# Fitting a minibinder to a bacterial tRNA-modifying enzyme

The surface covered by this binder, on bacterial S-adenosylmethionine tRNA ribosyltransferase, is made of helices, loops and a little strand. It is rich in arginine, with small polar residues and nonpolar side chains in between.

The target sequence: MDGGARLEQAIGELLDLRRPGTTICPSEAARRVDPAEWRELMPAARAAAGRLAAAGQVEVTQGGVVVDVATARGPVRIRRPEG

The starting design, a helical minibinder of 89 residues: SEFERILRKFYRNLRDAMRKAVRMRRRGKRVSREQLEFEILEAKEEAKGLLESEGLGGNIEELRRIAEEMRRIFREKGPEELLRVLERQ

Predicted complex (target, then binder):
Amino acid sequence: MDGGARLEQAIGELLDLRRPGTTICPSEAARRVDPAEWRELMPAARAAAGRLAAAGQVEVTQGGVVVDVATARGPVRIRRPEG
Amino acid sequence: SEFERILRKFYRNLRDAMRKAVRMRRRGKRVSREQLEFEILEAKEEAKGLLESEGLGGNIEELRRIAEEMRRIFREKGPEELLRVLERQ
């Protein structure tokens, strides 16, 4: 499984572990995949969130507002879509 | 309490970030203040998500105040002083 697919899988796994309607951060997915080198995975983790968002499987937000992860600056949150 | 457990995770993440920064500086390496500030904010967002997941939304304001105090110490006094404070948590 390539690194991007593993990060997508990690995002899905973390969201499944959380209460419905709650969020995770890309850093949590990165840490789940590689706790020692998670910082190096951050661009890939954000890109994985973007692909899942483009596929309609998650939303990426800042301050509760859906954003495009490719252009957002600073921390973002990842959640399942409502409905 | 569950809030205390989540807060300990927040402090651990900050300690790890500040320890890394202090080690890099001792080796003569440049450390980005913007990146370290991002890590403080990211740790706060992770903890906030955990609080929400555990139904502890009432504790978000207290987390915010703690994170802002950590961010203030970092901005005013640097990673070495923040690490010293965190080692006591």
């Amino acid at each position: 499984m390539d690194g991007g697919a593993r990060l997508e899988q990690a995002i899905g796994e973390l969201l499944d572990l959380r209460r419905p309607g709650t969020t995770i951060c890309p850093s949590e997915a990165a840490r789940r995949v590689d706790p020692a080198e998670w910082r190096e995975l951050m661009p890939a983790a954000r890109a994985a969130a973007g692909r899942l968002a483009a596929a309609g499987q998650v939303e990426v937000t800042q301050g509760g507002v859906v954003v495009d992860v490719a252009t957002a600056r600073g921390p973002v949150r990842i959640r399942r879509p409502e409905g | 309490s569950e809030f205390e457990r989540i807060l300990r995770k927040f402090y651990r993440n900050l300690r790890d970030a500040m320890r890394k920064a202090v080690r890099m500086r001792r080796r003569g390496k440049r450390v980005s203040r913007e990146q370290l500030e991002f890590e403080i904010l990211e740790a706060k967002e992770e903890a906030k998500g955990l609080l929400e997941s555990e139904g502890l939304g009432g504790n978000i304001e207290e987390l915010r105040r703690i994170a802002e105090e950590m961010r203030r110490i970092f901005r005013e006094k640097g990673p070495e002083e923040l690490l010293r404070v965190l080692e006591r948590q």

All structures and outcomes here are model predictions, not experimental results. Each step makes one or two replacements in the best design so far and is compared with that design.

## Step 1: Glu52→Tyr

Glu52, in the binder's second helix, forms a salt bridge with target Arg77. For Glu52→Tyr, predicted binding to the target is much lower. The variant cannot be placed reliably, so its contacts are unknown. A bulky aromatic ring may be a poor substitute for a flexible polar side chain here.

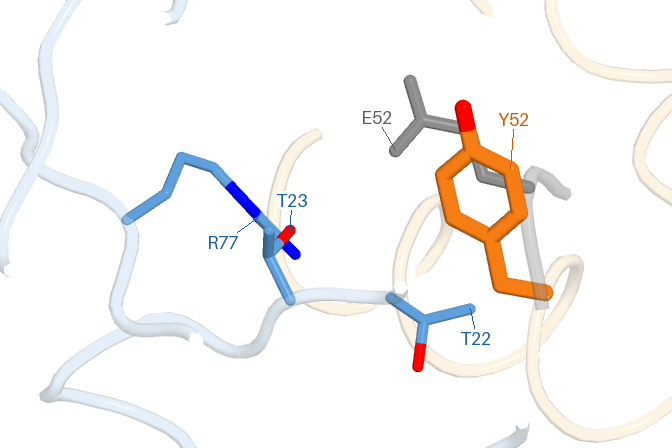
Glu52→Tyr beside target Thr22, Thr23 and Arg77, with the old side chain gray, the new one orange and target residues blue. Each close-up shows one of several predicted models, with close polar atoms joined by dashes; the discussion ignores those that don't recur across predictions.

## Step 2: Glu46→Lys

Binder Glu46 rests against target Cys25 and Glu28, hydrogen-bonds to Ser27 and forms a salt bridge with Arg31. With lysine, modelled binding goes down sharply. No dependable bound structure emerges, but reversing the charge probably turns attraction to target Arg31 into repulsion.

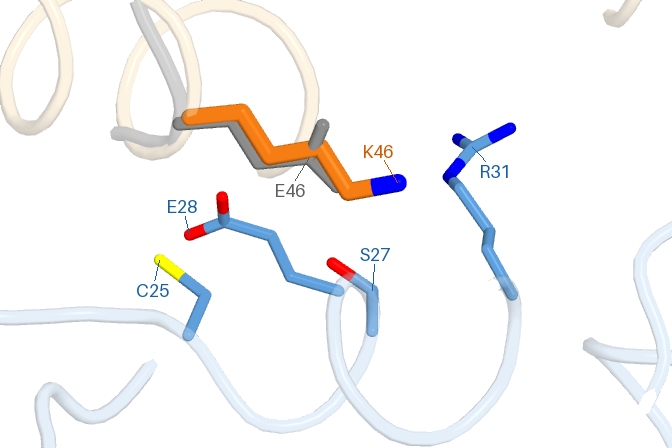
Glu46→Lys, laid onto the earlier design's pose, with target Cys25, Ser27, Glu28 and Arg31.

## Step 3: Ser53→Asn

Binder Ser53 touches target Thr22 and hydrogen-bonds with Arg19, using both its own backbone and the arginine's. The Ser53→Asn variant looks like a better binder in the prediction and is carried forward. Asparagine preserves those bonds and lies against target Arg18 instead of Thr22. Its slightly longer polar side chain may fit this loop more closely.

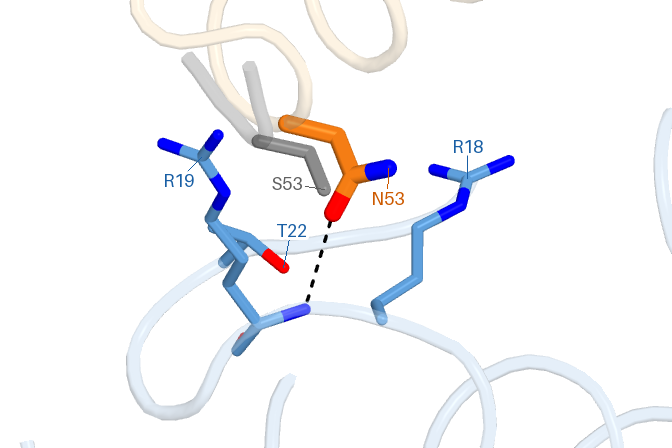
Ser53→Asn with target Arg18, Arg19 and Thr22.

## Step 4: Glu45→Tyr

Binder Glu45 sits against target Pro75 and holds Arg77 through a salt bridge and a backbone hydrogen bond. With Glu45→Tyr, predicted binding suffers badly. The binder's position becomes uncertain, plausibly because tyrosine adds bulk while removing the charge that pairs with the arginine.

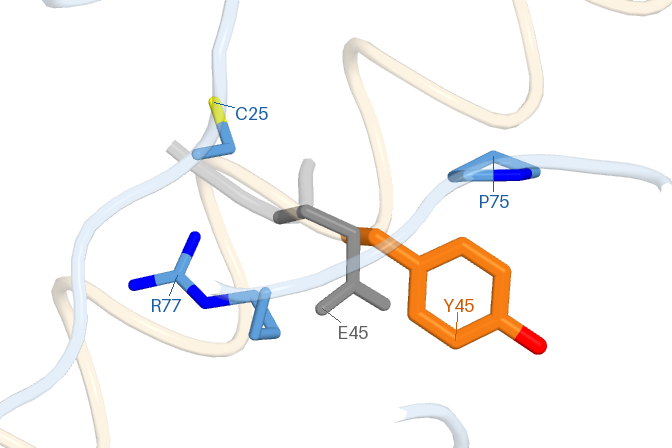
Glu45→Tyr with target Cys25, Pro75 and Arg77.

## Step 5: Gly55→Arg

Gly55, in a binder loop, only grazes target Arg19. For Gly55→Arg, computed binding is much higher, and the replacement joins Asn53 in the best design so far. The new side chain lies against target Arg19 despite their shared positive charge. Arginines can stack their flat ends together, so the added contact may outweigh the repulsion.

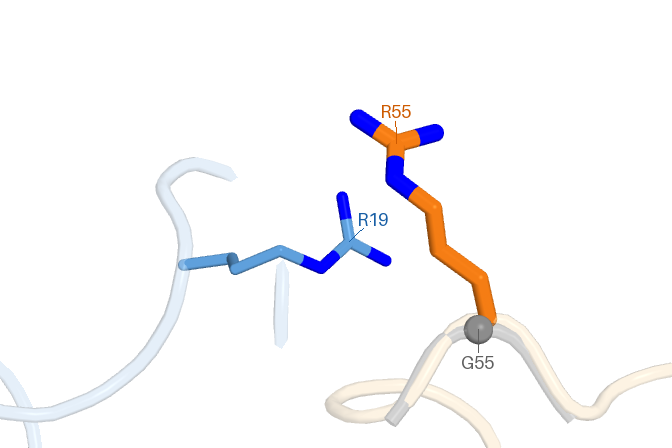
Gly55→Arg beside target Arg19.

## Step 6: Phe38→Ser

Phe38, in the binder's second helix, covers target Met42, Gly74 and Pro75. What happens with serine is that predicted binding goes far down. Serine makes no lasting target contact. Binder Glu42 also loses its bond to the backbone of target Ser27, and binder Lys48 its packing against target Arg77. A small polar group probably leaves the nonpolar patch uncovered.

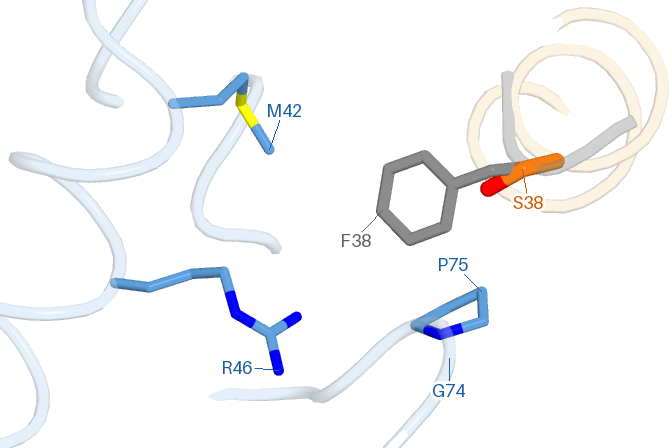
Phe38→Ser with target Met42, Arg46, Gly74 and Pro75.

## Step 7: Phe38→Met/Glu42→Lys

This pair replaces the same binder ring along with binder Glu42, which touches target Ser27 and hydrogen-bonds to its side chain and backbone. The modelled variant looks like a far worse binder than the best design so far, and has no trustworthy placement. Losing the ring, adding positive charge near an arginine-rich surface, or both could be responsible.

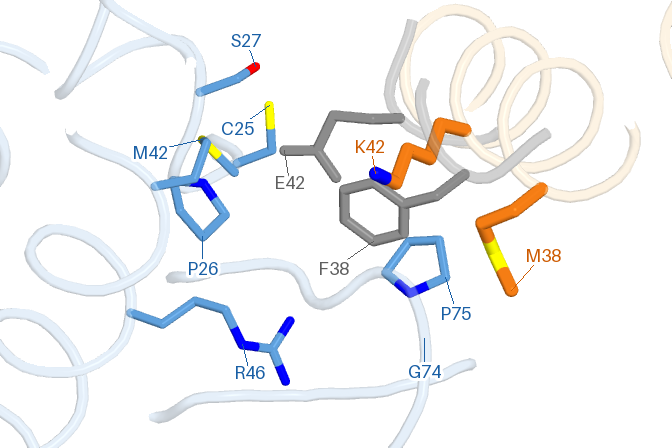
Phe38→Met/Glu42→Lys with target residues including Ser27, Met42, Gly74 and Pro75.

## Step 8: Lys48→Gln/Asn53→Trp

Binder Lys48 lies against the similarly charged target Arg77, while binder Asn53 engages target Arg18 and Arg19. With both replaced, expected binding suffers greatly. Gln48 scarcely reaches target Arg77, and Trp53 still touches target Arg18 but gives up the hydrogen bonds to Arg19. Binder Arg55 also stops resting on that arginine. A disturbed grip on the loop is a likely cause, though neither replacement is tested alone.

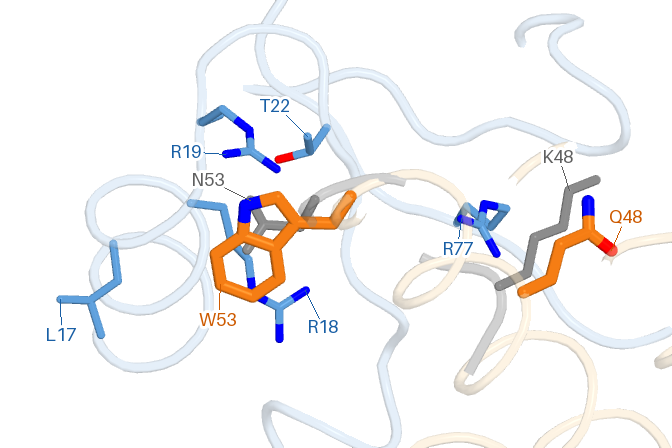
Lys48→Gln/Asn53→Trp with target Leu17, Arg18, Arg19, Thr22 and Arg77.

## Step 9: Glu42→Tyr

Binder Glu42, a hydrogen-bond partner of target Ser27, now changes by itself. For Glu42→Tyr, predicted binding is much lower. Tyrosine reaches target Trp38, Met42 and Pro75, while binder Phe38 loses its hold on the latter two. The new ring seems to compete with the existing one, besides giving up the bonds to target Ser27.

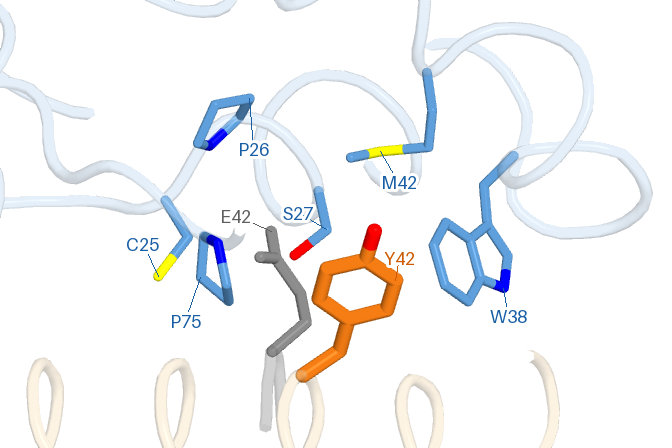
Glu42→Tyr with target residues including Ser27, Trp38, Met42 and Pro75.

## Step 10: Ala17→Leu

Ala17, in the binder's first helix, just brushes target Arg39. With leucine there, computed binding goes down steeply. Leucine settles against that arginine, but binder Lys20 and Glu39 lose their packing on it, and binder Phe38 loses target Met42. New polar contacts appear, including a salt bridge from binder Lys20 to target Glu40, yet they apparently cannot repay the disruption.

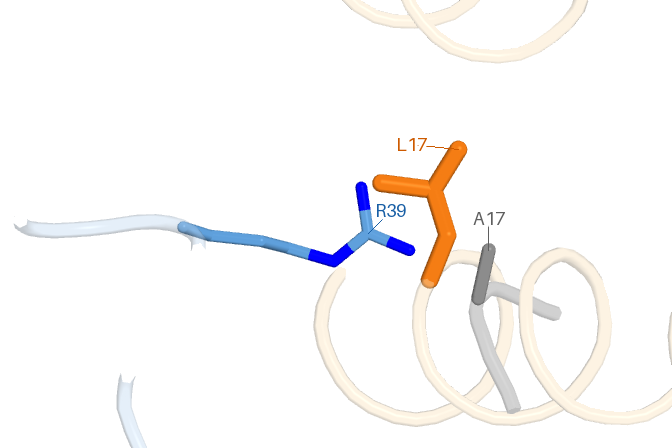
Ala17→Leu beside target Arg39.

## Step 11: Phe38→Leu

Here the binder's ring over target Met42, Gly74 and Pro75 gives way to a smaller nonpolar group. The Phe38→Leu variant looks like a worse binder in the model. Leucine only skims target Gly74 and Pro75, and binder Glu42 loses its hydrogen bonds to target Ser27. The patch appears to need phenylalanine's reach and broad face as well as its greasiness.

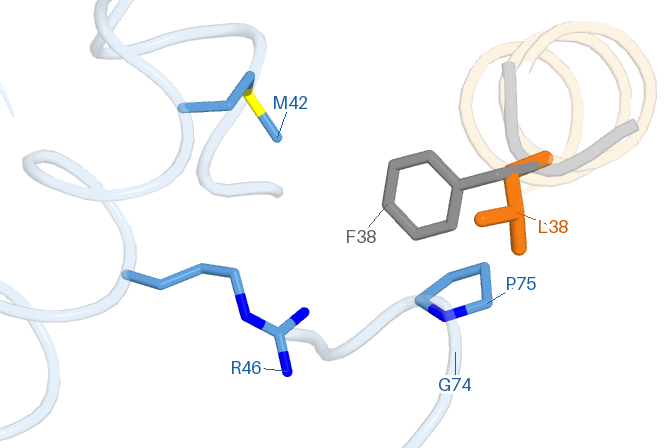
Phe38→Leu with target Met42, Arg46, Gly74 and Pro75.

## Step 12: Glu39→Asp

Binder Glu39 lies along target Arg39 and forms a salt bridge with it. On shortening it to aspartate, predicted binding suffers heavily. The salt bridge survives, but neither this residue nor binder Lys20 still packs against the arginine. Despite new contacts elsewhere, glutamate's extra carbon seems to provide a fit that charge alone cannot.

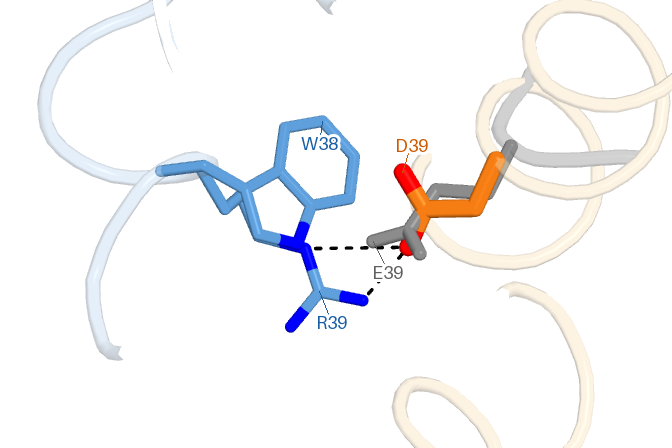
Glu39→Asp with target Trp38 and Arg39.

## Step 13: Glu45→Asp

The same shortening is applied to binder Glu45, which contacts target Pro75 and Arg77. For Glu45→Asp, modelled binding is far lower, and no reliable complex is found. Since the charge is unchanged, this position probably depends on glutamate's length to lie across the proline and reach the arginine.

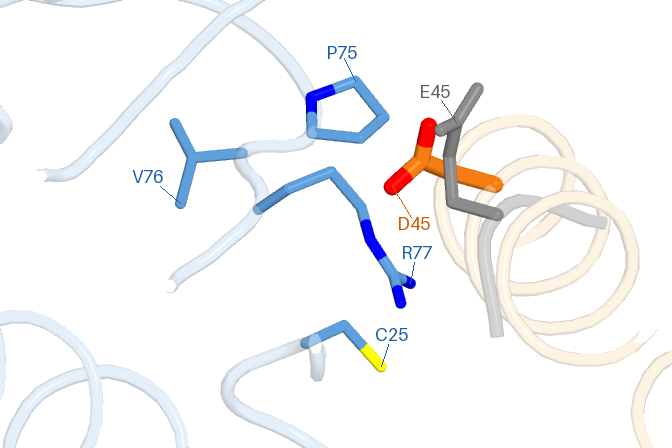
Glu45→Asp with target Cys25, Pro75, Val76 and Arg77.

## Step 14: Asn13→Leu/Arg64→Glu

Asn13, in the binder's first helix, has only glancing contact with target Arg31, and Arg64, in its third, has no consistent target partner. With this pair, predicted binding goes up, and both replacements are kept. Leu13 remains marginal and Glu64 gains no steady contact, so the contacts do not explain the gain, and neither replacement can take sole credit.

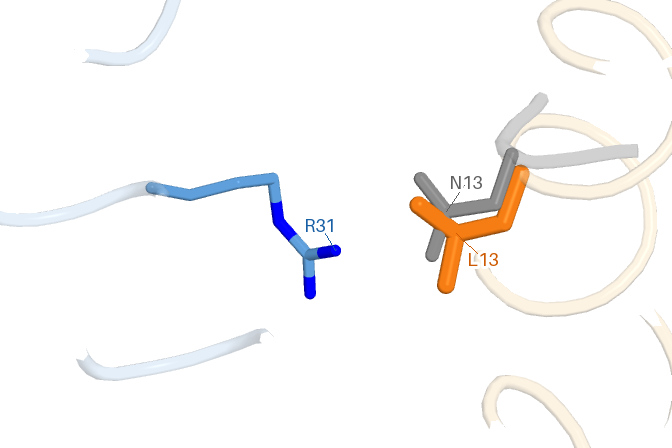
Asn13→Leu beside target Arg31.

## Step 15: Asn53→Tyr

Binder Asn53 rests on target Arg18 and hydrogen-bonds with Arg19. The Asn53→Tyr variant is predicted to be a much worse binder than the best design so far. Tyrosine touches target Arg18, Arg19 and Thr22 and keeps the bond made by its own backbone, but loses the one to the backbone of Arg19. Tryptophan lacks that bond too, suggesting it matters more than broader contact.

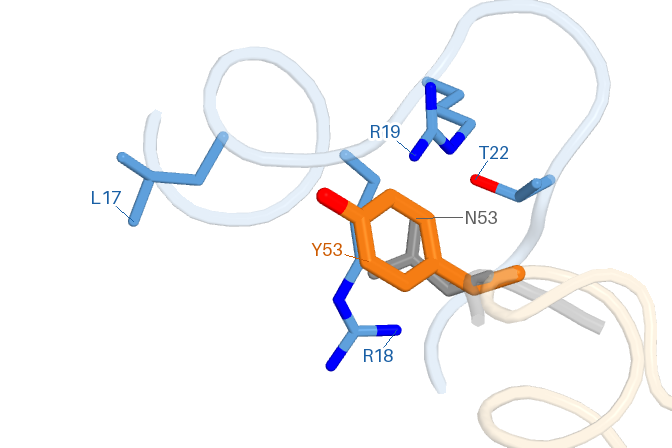
Asn53→Tyr with target Leu17, Arg18, Arg19 and Thr22.

## Step 16: Leu41→Ala

Leu41, in the binder's second helix, leans on target Pro75. With Leu41→Ala, computed binding is essentially unaffected, and leucine stays. Alanine still touches the proline, so the rest of the leucine side chain probably contributes little.

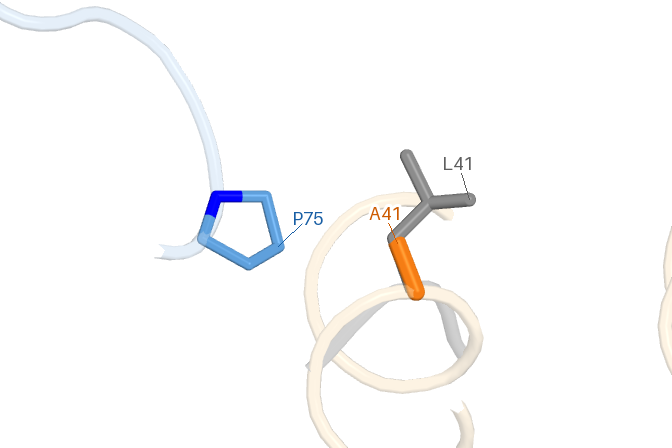
Leu41→Ala beside target Pro75.

## Step 17: Glu42→Gln/Glu52→Gln

Binder Glu42 hydrogen-bonds to target Ser27, while binder Glu52 pairs with target Arg77 and bonds through its backbone to Arg19. For the double replacement, predicted binding is about steady, and the glutamates stay. Gln42 touches target Ser27 and Pro75 without the old hydrogen bonds, and Gln52 hydrogen-bonds to target Arg77. Size and polarity may matter more than charge at these positions, although opposing effects could be cancelling.

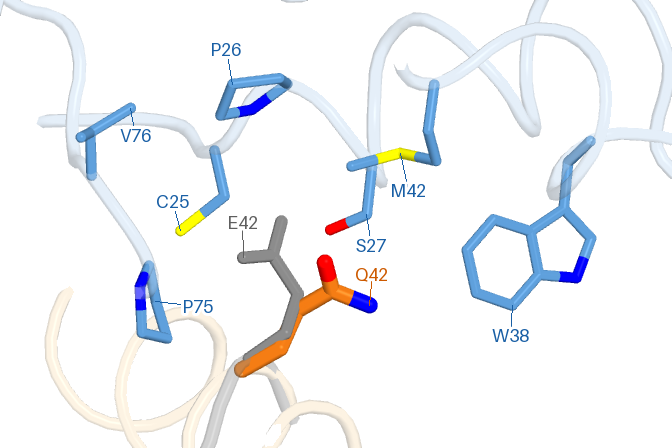
Glu42→Gln with target residues including Ser27, Trp38, Met42 and Pro75.

## The final design

The overall best carries Asn13→Leu/Ser53→Asn/Gly55→Arg/Arg64→Glu and is predicted to bind far better than the start.

Its sequence: SEFERILRKFYRLLRDAMRKAVRMRRRGKRVSREQLEFEILEAKEEAKGLLENERLGGNIEELERIAEEMRRIFREKGPEELLRVLERQ

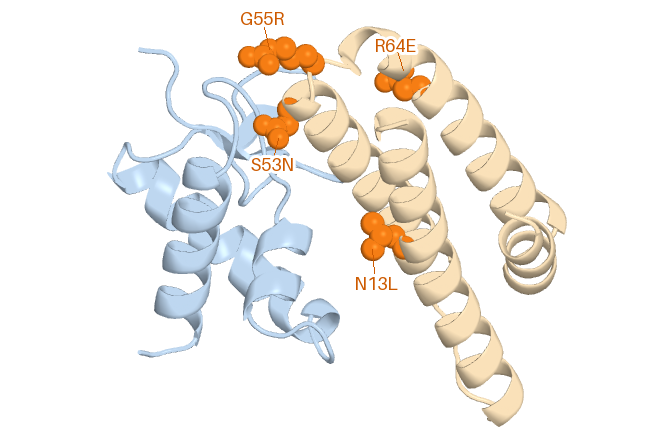
The whole final complex, with the target pale blue, the binder pale orange and side chains that differ from the start as orange spheres.

## What this target wants from a binder

The predictions favor an interface carried by the binder's second helix. Binder Phe38 supplies a broad ring over target Met42, Gly74 and Pro75, while binder Glu39, Glu45 and Glu46 pair with target Arg39, Arg77 and Arg31, respectively. At binder positions 39 and 45, aspartate appears too short.

Against the target loop bearing Arg18 and Arg19, they favor a compact hydrogen-bonding residue at binder position 53, with asparagine the best tried, and arginine over glycine at 55. Binder positions 42 and 52 suit glutamate and tolerate glutamine when changed together, while 41 accepts leucine or alanine. Binder Leu13 and Glu64 are favored as a pair, for reasons that remain unclear.

On the binder, the predictions argue against large aromatic rings at 42, 45, 52 and 53, lysine at 46, leucine's extra bulk at 17 and smaller side chains at 38. A new contact is unlikely to help if it displaces the packing already in place.